# Designing a minibinder against the antidote protein HigA

The target is the bacterial addiction module antidote protein HigA.

Target sequence: MKKIPNVHPGEILYEEFLLPMNITAYRLAKETKLNPTRISEIIHGKRGISADTALRFSKFFGNSVEFWMGIQDEYEIREERERISSELKEIKNYKELINA

Starting binder sequence: MRYAISRTPDNSLLIIDLETQEVARFVAAPEDDPERRREIAALAERVRGMTFDEIRELARELGPRARVRVFR

Co-folded model of the target and the binder:
Amino acid sequence: MKKIPNVHPGEILYEEFLLPMNITAYRLAKETKLNPTRISEIIHGKRGISADTALRFSKFFGNSVEFWMGIQDEYEIREERERISSELKEIKNYKELINA
Amino acid sequence: MRYAISRTPDNSLLIIDLETQEVARFVAAPEDDPERRREIAALAERVRGMTFDEIRELARELGPRARVRVFR
Repeated sequence: MKKIPNVHPGEILYEEFLLPMNITAYRLAKETKLNPTRISEIIHGKRGISADTALRFSKFFGNSVEFWMGIQDEYEIREERERISSELKEIKNYKELINA
Repeated sequence: MRYAISRTPDNSLLIIDLETQEVARFVAAPEDDPERRREIAALAERVRGMTFDEIRELARELGPRARVRVFR
């Protein structure tokens, strides 16, 4: 049984913005004044989207900064939920502790 | 429901279901089709109250003006 993959924001950037608009990673780096290495790392899932990057993407693409931060937050939460799931099961809600 | 919603620079509407990784793209009308542009703008407000099954059905009804796919 295969779990649903967690899609990195860089894949969304590439698949839904760069490809349909015929914008290369190099052109994106140039226009947003970011290091091309940072763009490559984002696209290949090695680097997340920081607030600084989200602001630059928001300006360039004309969409909200919250869009970029939202997909990044969801990715991070899913990764961490998977990683620490056993520990989370051991943490009790505050109300469970005061009602015991 | 957790959706990431964006207008793209070509005025299409992009909706990403963050739970399932499904993407709906509603393609912008040509510049001289103001009725279609109003439909896209209204849809951007409506989707917050819809399930993705409802969004998928709407995309099917719109035919070539909409696409749904899954990231792989």

All structures and binding effects described here are computed predictions, not measurements.

## 1. Pro9Val

The predicted verdict on the binder replacement Pro9Val is neutral. Proline in this loop rests against target Met21 and Phe61. Valine gives up Met21 but keeps Phe61 and forms a backbone-to-backbone hydrogen bond with it, while binder Thr8 picks up target Phe17. These changes may offset one another. The starting design remains the template, the best design so far, on which the next variant is built.

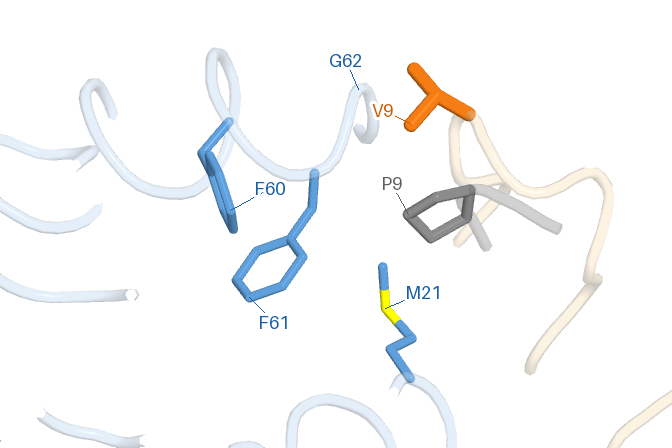
Pro9Val, with the old side chain in gray, the new one in orange, and target Met21, Phe60, Phe61 and Gly62 in blue. Only one of the repeated predictions is pictured each time, with dashes for its possible hydrogen bonds; a bond that most other predictions lack is treated as absent in the text.

## 2. Ser6Asn/Arg69His

The Ser6Asn/Arg69His variant is predicted to bind less tightly than the template. In the template, binder Ser6 hydrogen-bonds to target Asn63 and touches Phe67, while binder Arg69 forms salt bridges with target Glu15 and Glu16. Histidine, shorter and mostly uncharged, could be a poor partner for those glutamates, but the variant cannot be placed reliably on HigA, so the cause stays open.

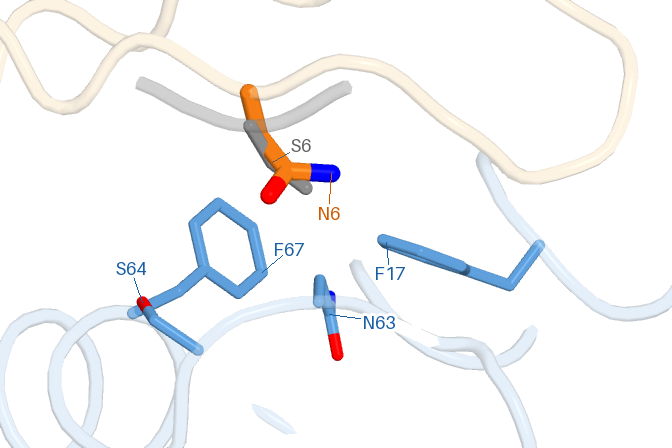
Ser6Asn beside target Phe17, Asn63, Ser64 and Phe67.

## 3. Ser6Ala/Arg7Phe

With Ser6Ala/Arg7Phe, the modelled binder performs like the template, which stays in place. Alanine lacks serine's hydrogen-bonding hydroxyl, and binder Arg7 only grazes target Asn63 to begin with. Neither original side chain seems essential, although the variant's binding geometry is too uncertain to show how it copes.

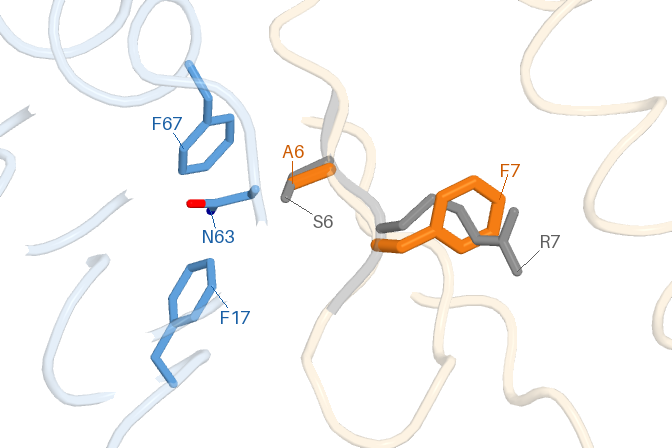
Ser6Ala/Arg7Phe with target Phe17, Asn63 and Phe67.

## 4. Leu18Phe/Phe71Val

In the Leu18Phe/Phe71Val variant, predicted recognition of the target is better. Binder Phe18 keeps leucine's contact with target Glu74 and the backbone hydrogen bond to Arg78, and its larger ring also reaches the hydrophobic Ile71. Binder Val71 touches only target Val7, whereas phenylalanine there also covers Glu11, Ile12, Glu15 and Glu16.

Elsewhere, binder Thr8 and Pro9 gain target Phe17, binder Gln21 gains target Pro5, and binder Glu19 loses its backbone hydrogen bond to target Arg78. Better nonpolar packing could explain the gain, as could removing a ring from acidic surroundings. Both replacements enter the template.

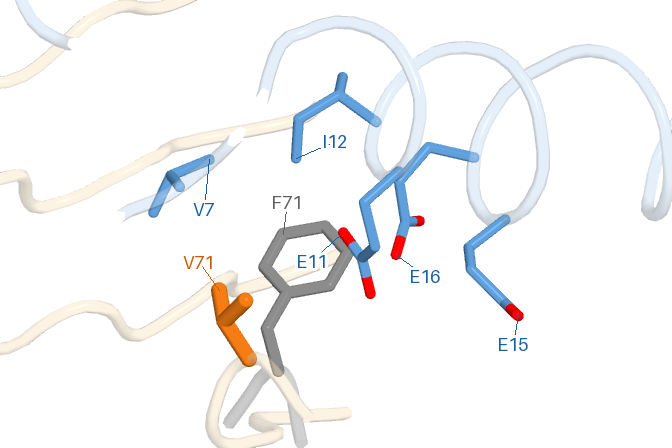
Phe71Val beside target Val7, Glu11, Ile12, Glu15 and Glu16.

## 5. Ile5Arg

Taken on its own, Ile5Arg appears to favor binding in the model, and it is carried forward. Either side chain at this first-strand position only brushes target Phe67, so direct contacts do not explain the gain. The differences lie elsewhere: binder Met1 now meets target Gly70 and makes a backbone hydrogen bond to Glu74, and binder Gln21 shifts from target Pro5 to Ile4.

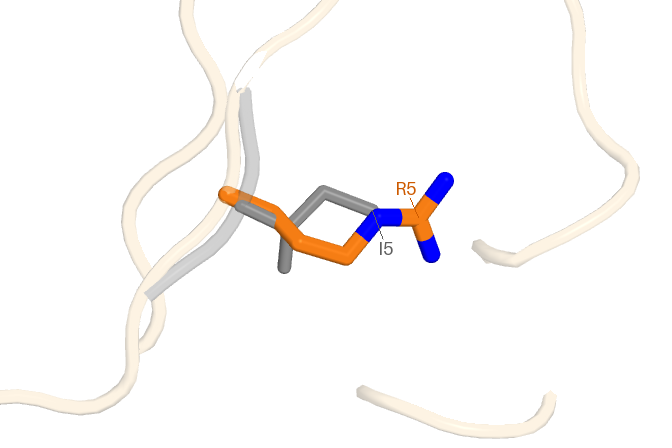
Ile5Arg, with no target residue near enough to draw.

## 6. Asp33Glu/Val71Arg

For Asp33Glu/Val71Arg, the computed verdict is a loss. Binder position 33, in the first helix, has no lasting contact with HigA in either form. Binder Arg71 keeps target Val7 and adds a salt bridge to Glu11 and a hydrogen bond to the Pro5 backbone. However, binder Ile16, Gln21 and Arg67 lose target Val7, Ile4 and Glu16, respectively. Attractive new bonds may come at the expense of the surrounding fit.

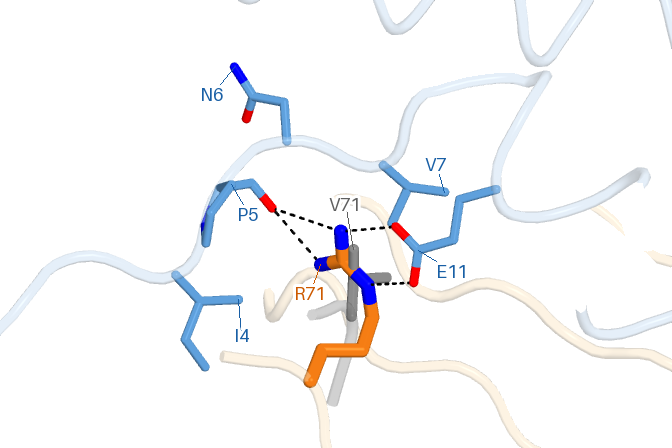
Val71Arg among target Ile4, Pro5, Asn6, Val7 and Glu11.

## 7. Glu19Met/Gln21Val

The Glu19Met/Gln21Val variant is expected to bind far less tightly than the template. In the template, binder Glu19 forms a salt bridge with target Arg78. Binder Gln21 lies along target Ile4, Asn6 and Val7, hydrogen-bonding to Asn6 and the Val7 backbone. Nonpolar side chains cannot reproduce those polar interactions, a plausible cause, but the variant has no dependable pose and the two effects cannot be separated.

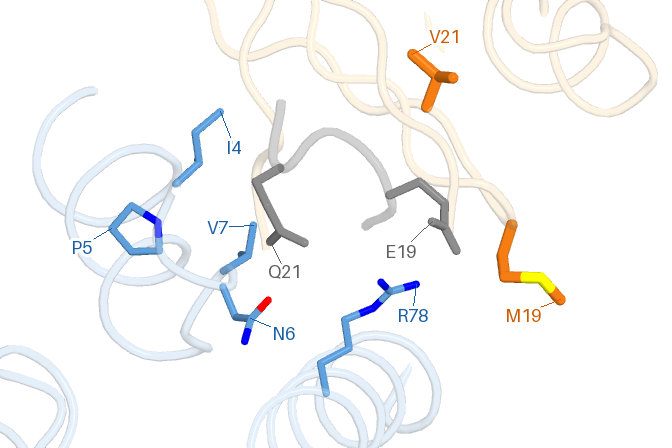
Glu19Met/Gln21Val laid onto the earlier design's pose, with target Ile4, Pro5, Asn6, Val7 and Arg78.

## 8. Phe18Tyr/Arg67Asn

With Phe18Tyr/Arg67Asn, the binder is predicted to underperform the template by a wide margin. Binder Phe18 sits among target Val7, Ile71, Glu74 and Arg78, and binder Arg67 pairs with target Glu16. Tyrosine may bring a hydroxyl into a partly nonpolar site, while asparagine removes the charge needed for the salt bridge. Either could matter, and the variant's placement is unresolved.

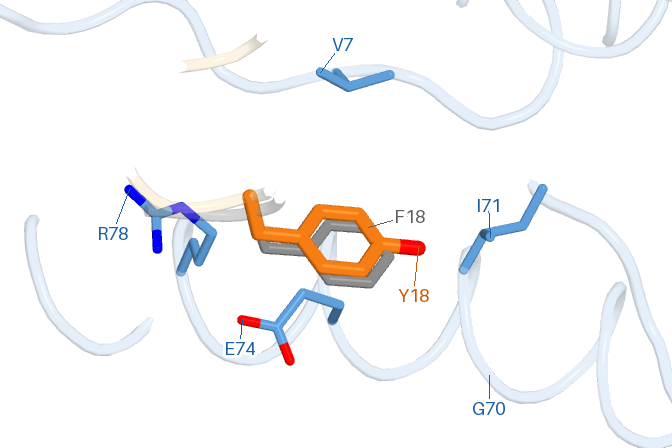
Phe18Tyr with target Val7, Gly70, Ile71, Glu74 and Arg78.

## 9. Met1Gly/Val27Thr/Val70Pro

In the Met1Gly/Val27Thr/Val70Pro variant, modelled recognition of HigA improves. Binder Gly1 loses methionine's contacts with target Gly70 and Glu74, binder Pro70 loses valine's contact with target Ile4, and position 27 has no stable partner before or after. Binder Val71 gains target Pro5, while binder Phe18 stops packing against target Arg78. The contacts offer no clear reason for the improvement. All three replacements join the template.

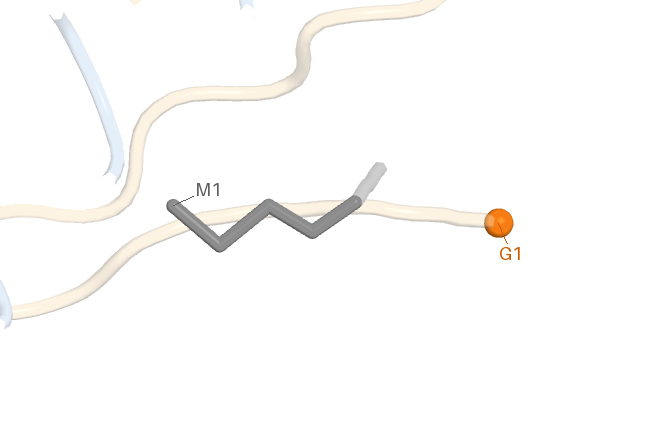
Met1Gly, with the old binder laid onto the new pose and no target residue close enough to show.

## 10. Val71Leu

By itself, Val71Leu appears to disfavor predicted binding. Binder Val71 nestles against target Pro5, Val7 and Glu11, but leucine retains only Val7. Binder Ile16 also loses target Val7 and Ile71, and binder Pro9 loses target Phe17. Since valine and leucine are both hydrophobic, shape is the likely issue: the longer side chain may disturb how the binder sits.

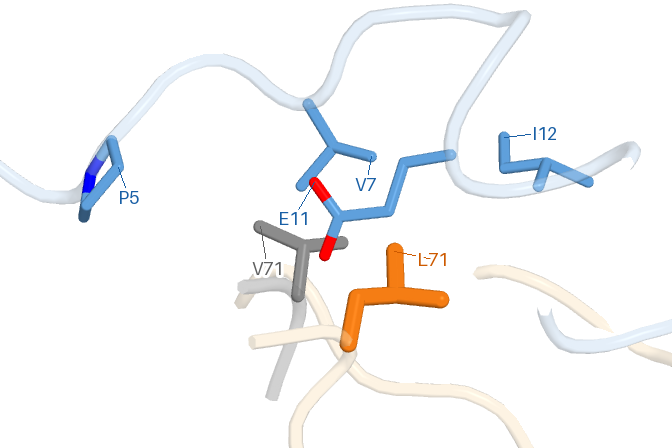
Val71Leu beside target Pro5, Val7, Glu11 and Ile12.

## 11. Arg69Asn

The predicted verdict on Arg69Asn is a loss. From the binder's fourth strand, Arg69 forms salt bridges with target Glu11 and Glu16 and leans on Glu15. Asparagine holds none of these, and binder Ile16 and Phe18 lose interactions too, although Phe18 regains packing against target Arg78. This single replacement suggests that the acidic patch favors a long, positively charged side chain.

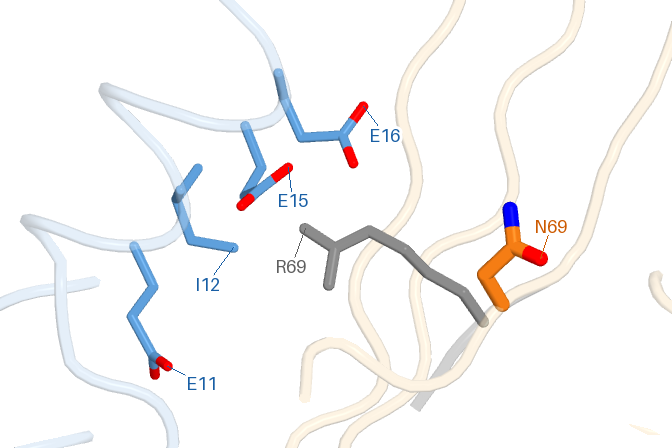
Arg69Asn with target Glu11, Ile12, Glu15 and Glu16.

## 12. Phe18Arg/Arg67Asn

The Phe18Arg/Arg67Asn variant is computed to bind much less tightly than the template, and no trustworthy pose emerges. Arginine puts a charge where binder Phe18 meets target Val7, Ile71 and Glu74, and asparagine again cannot form a salt bridge with target Glu16. Because variant 8 also carries Arg67Asn, that shared replacement could underlie both large losses. Neither result isolates position 18.

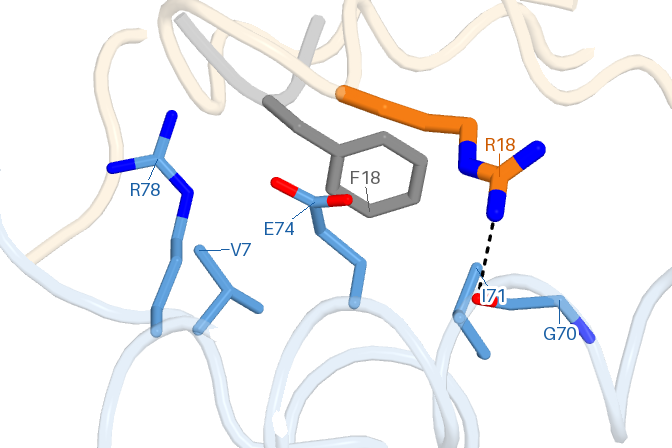
Phe18Arg with target Val7, Gly70, Ile71, Glu74 and Arg78.

## 13. Tyr3Leu/Thr20Ser

With Tyr3Leu/Thr20Ser, the binder outperforms the template in the prediction and takes its place. Neither position, one in the first strand and one in a loop, touches HigA consistently before or after. Binder Glu19 even loses its salt bridge to target Arg78, and binder Gln21 loses its contact with target Ile4 and its hydrogen bond to Asn6. The contacts leave this gain unexplained, though an effect on the binder's own fold is possible.

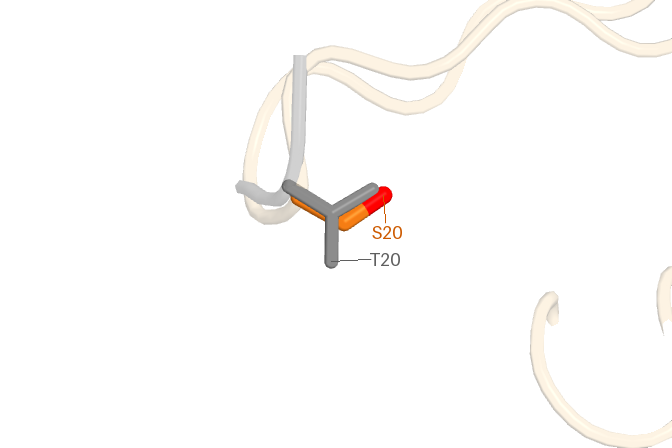
Thr20Ser, with no target residue within drawing range.

## 14. Arg25Tyr

In the Arg25Tyr variant, predicted recognition of the target is far poorer. Binder Arg25, on the third strand, holds target Glu16 by a salt bridge and a hydrogen bond to its backbone, and also rests on Pro20. Tyrosine makes no lasting contact. Binder Thr8, Ile16 and Phe18 each lose some packing, although binder Gln21 regains target Ile4. Arg25 may therefore anchor more than its own neighborhood.

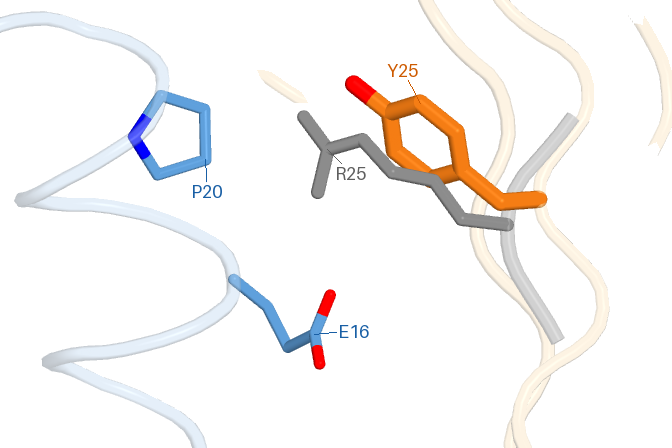
Arg25Tyr with target Glu16 and Pro20.

## 15. Gln21Lys/Arg25Glu

Taken as a pair, Gln21Lys/Arg25Glu appears to strongly disfavor binding in the model. Binder Lys21 touches target Ile4 and Val7 and finds a salt bridge with Glu11, but gives up glutamine's hydrogen bond to the Val7 backbone. Binder Glu25 loses all of arginine's contacts and may be repelled by target Glu16. Losing Arg25 could be enough to explain the result, so lysine's share is unknown.

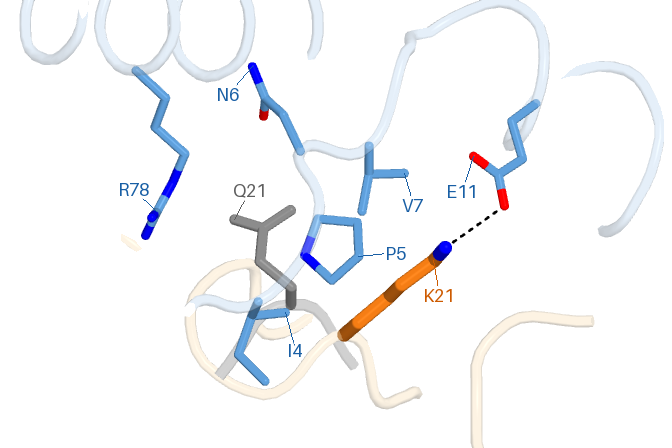
Gln21Lys among target Ile4, Pro5, Asn6, Val7, Glu11 and Arg78.

## 16. Arg69Lys/Val71His

For Arg69Lys/Val71His, the modelled verdict is a loss. Binder Lys69 keeps the positive charge but pairs with target Glu15 instead of Glu11 and Glu16. Binder His71 keeps target Val7 and hydrogen-bonds to Glu11 while losing Pro5. Lysine may bridge glutamates less well than arginine's broad guanidinium group, or histidine may be too bulky for the valine site.

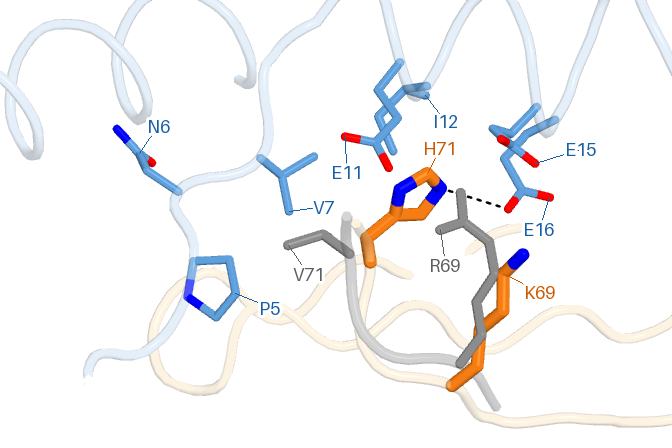
Arg69Lys/Val71His with target residues including Pro5, Val7, Glu11, Glu15 and Glu16.

## 17. Arg25Phe

Taken alone, Arg25Phe is predicted to make binding far weaker than the template's. Phenylalanine can supply neither the salt bridge nor the side-chain hydrogen bond that binder Arg25 offers target Glu16. The variant cannot be positioned with confidence, but the outcome agrees with Arg25Tyr in suggesting that an aromatic ring is no substitute here.

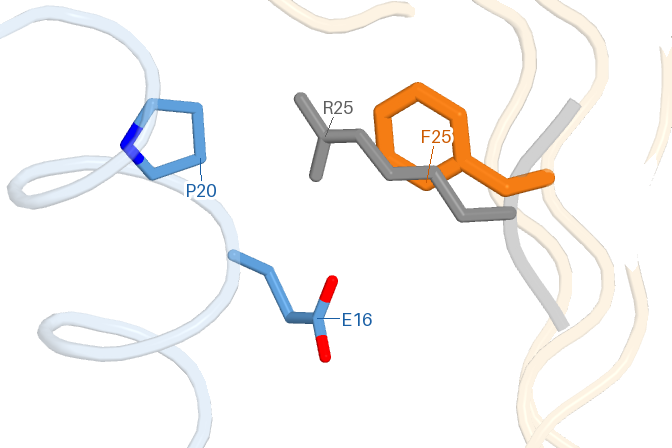
Arg25Phe with target Glu16 and Pro20.

## The resulting design and what HigA favors

The best design overall is variant 13, which carries Met1Gly/Tyr3Leu/Ile5Arg/Leu18Phe/Thr20Ser/Val27Thr/Val70Pro/Phe71Val. Its predicted binding is far better than the starting design's, and its interface is modelled with confidence.

Final binder sequence: GRLARSRTPDNSLLIIDFESQEVARFTAAPEDDPERRREIAALAERVRGMTFDEIRELARELGPRARVRPVR

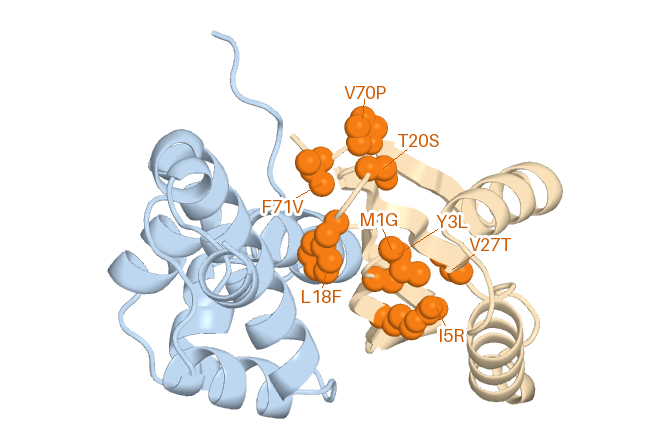
The final complex, with HigA in pale blue, the binder in pale orange, and side chains that differ from the start as orange spheres.

The predictions favor a nonpolar center, in which binder Ala4, Pro9, Leu14, Ile16 and Phe18 together cover target Val7, Ile12, Phe17, Met21, Phe61, Phe67 and Ile71. Beside it, they favor arginines facing the target's acidic helix: binder Arg25, Arg67 and Arg69 converge on target Glu16, with Arg69 also reaching Glu11. Single replacements support Arg69 and especially Arg25, whereas the evidence for Arg67 and Phe18 comes only from combined changes.

Along the target's Pro5 to Val7 loop, the models favor a compact valine at binder position 71 and, less certainly, a glutamine at 21 that hydrogen-bonds to the target backbone. They argue against aromatic or acidic residues at binder position 25, short neutral ones at 69 and possibly 67, and added bulk at 71. Positions without steady target contacts are also worth varying, while a new salt bridge or hydrogen bond is no assurance of better predicted binding when established contacts are lost.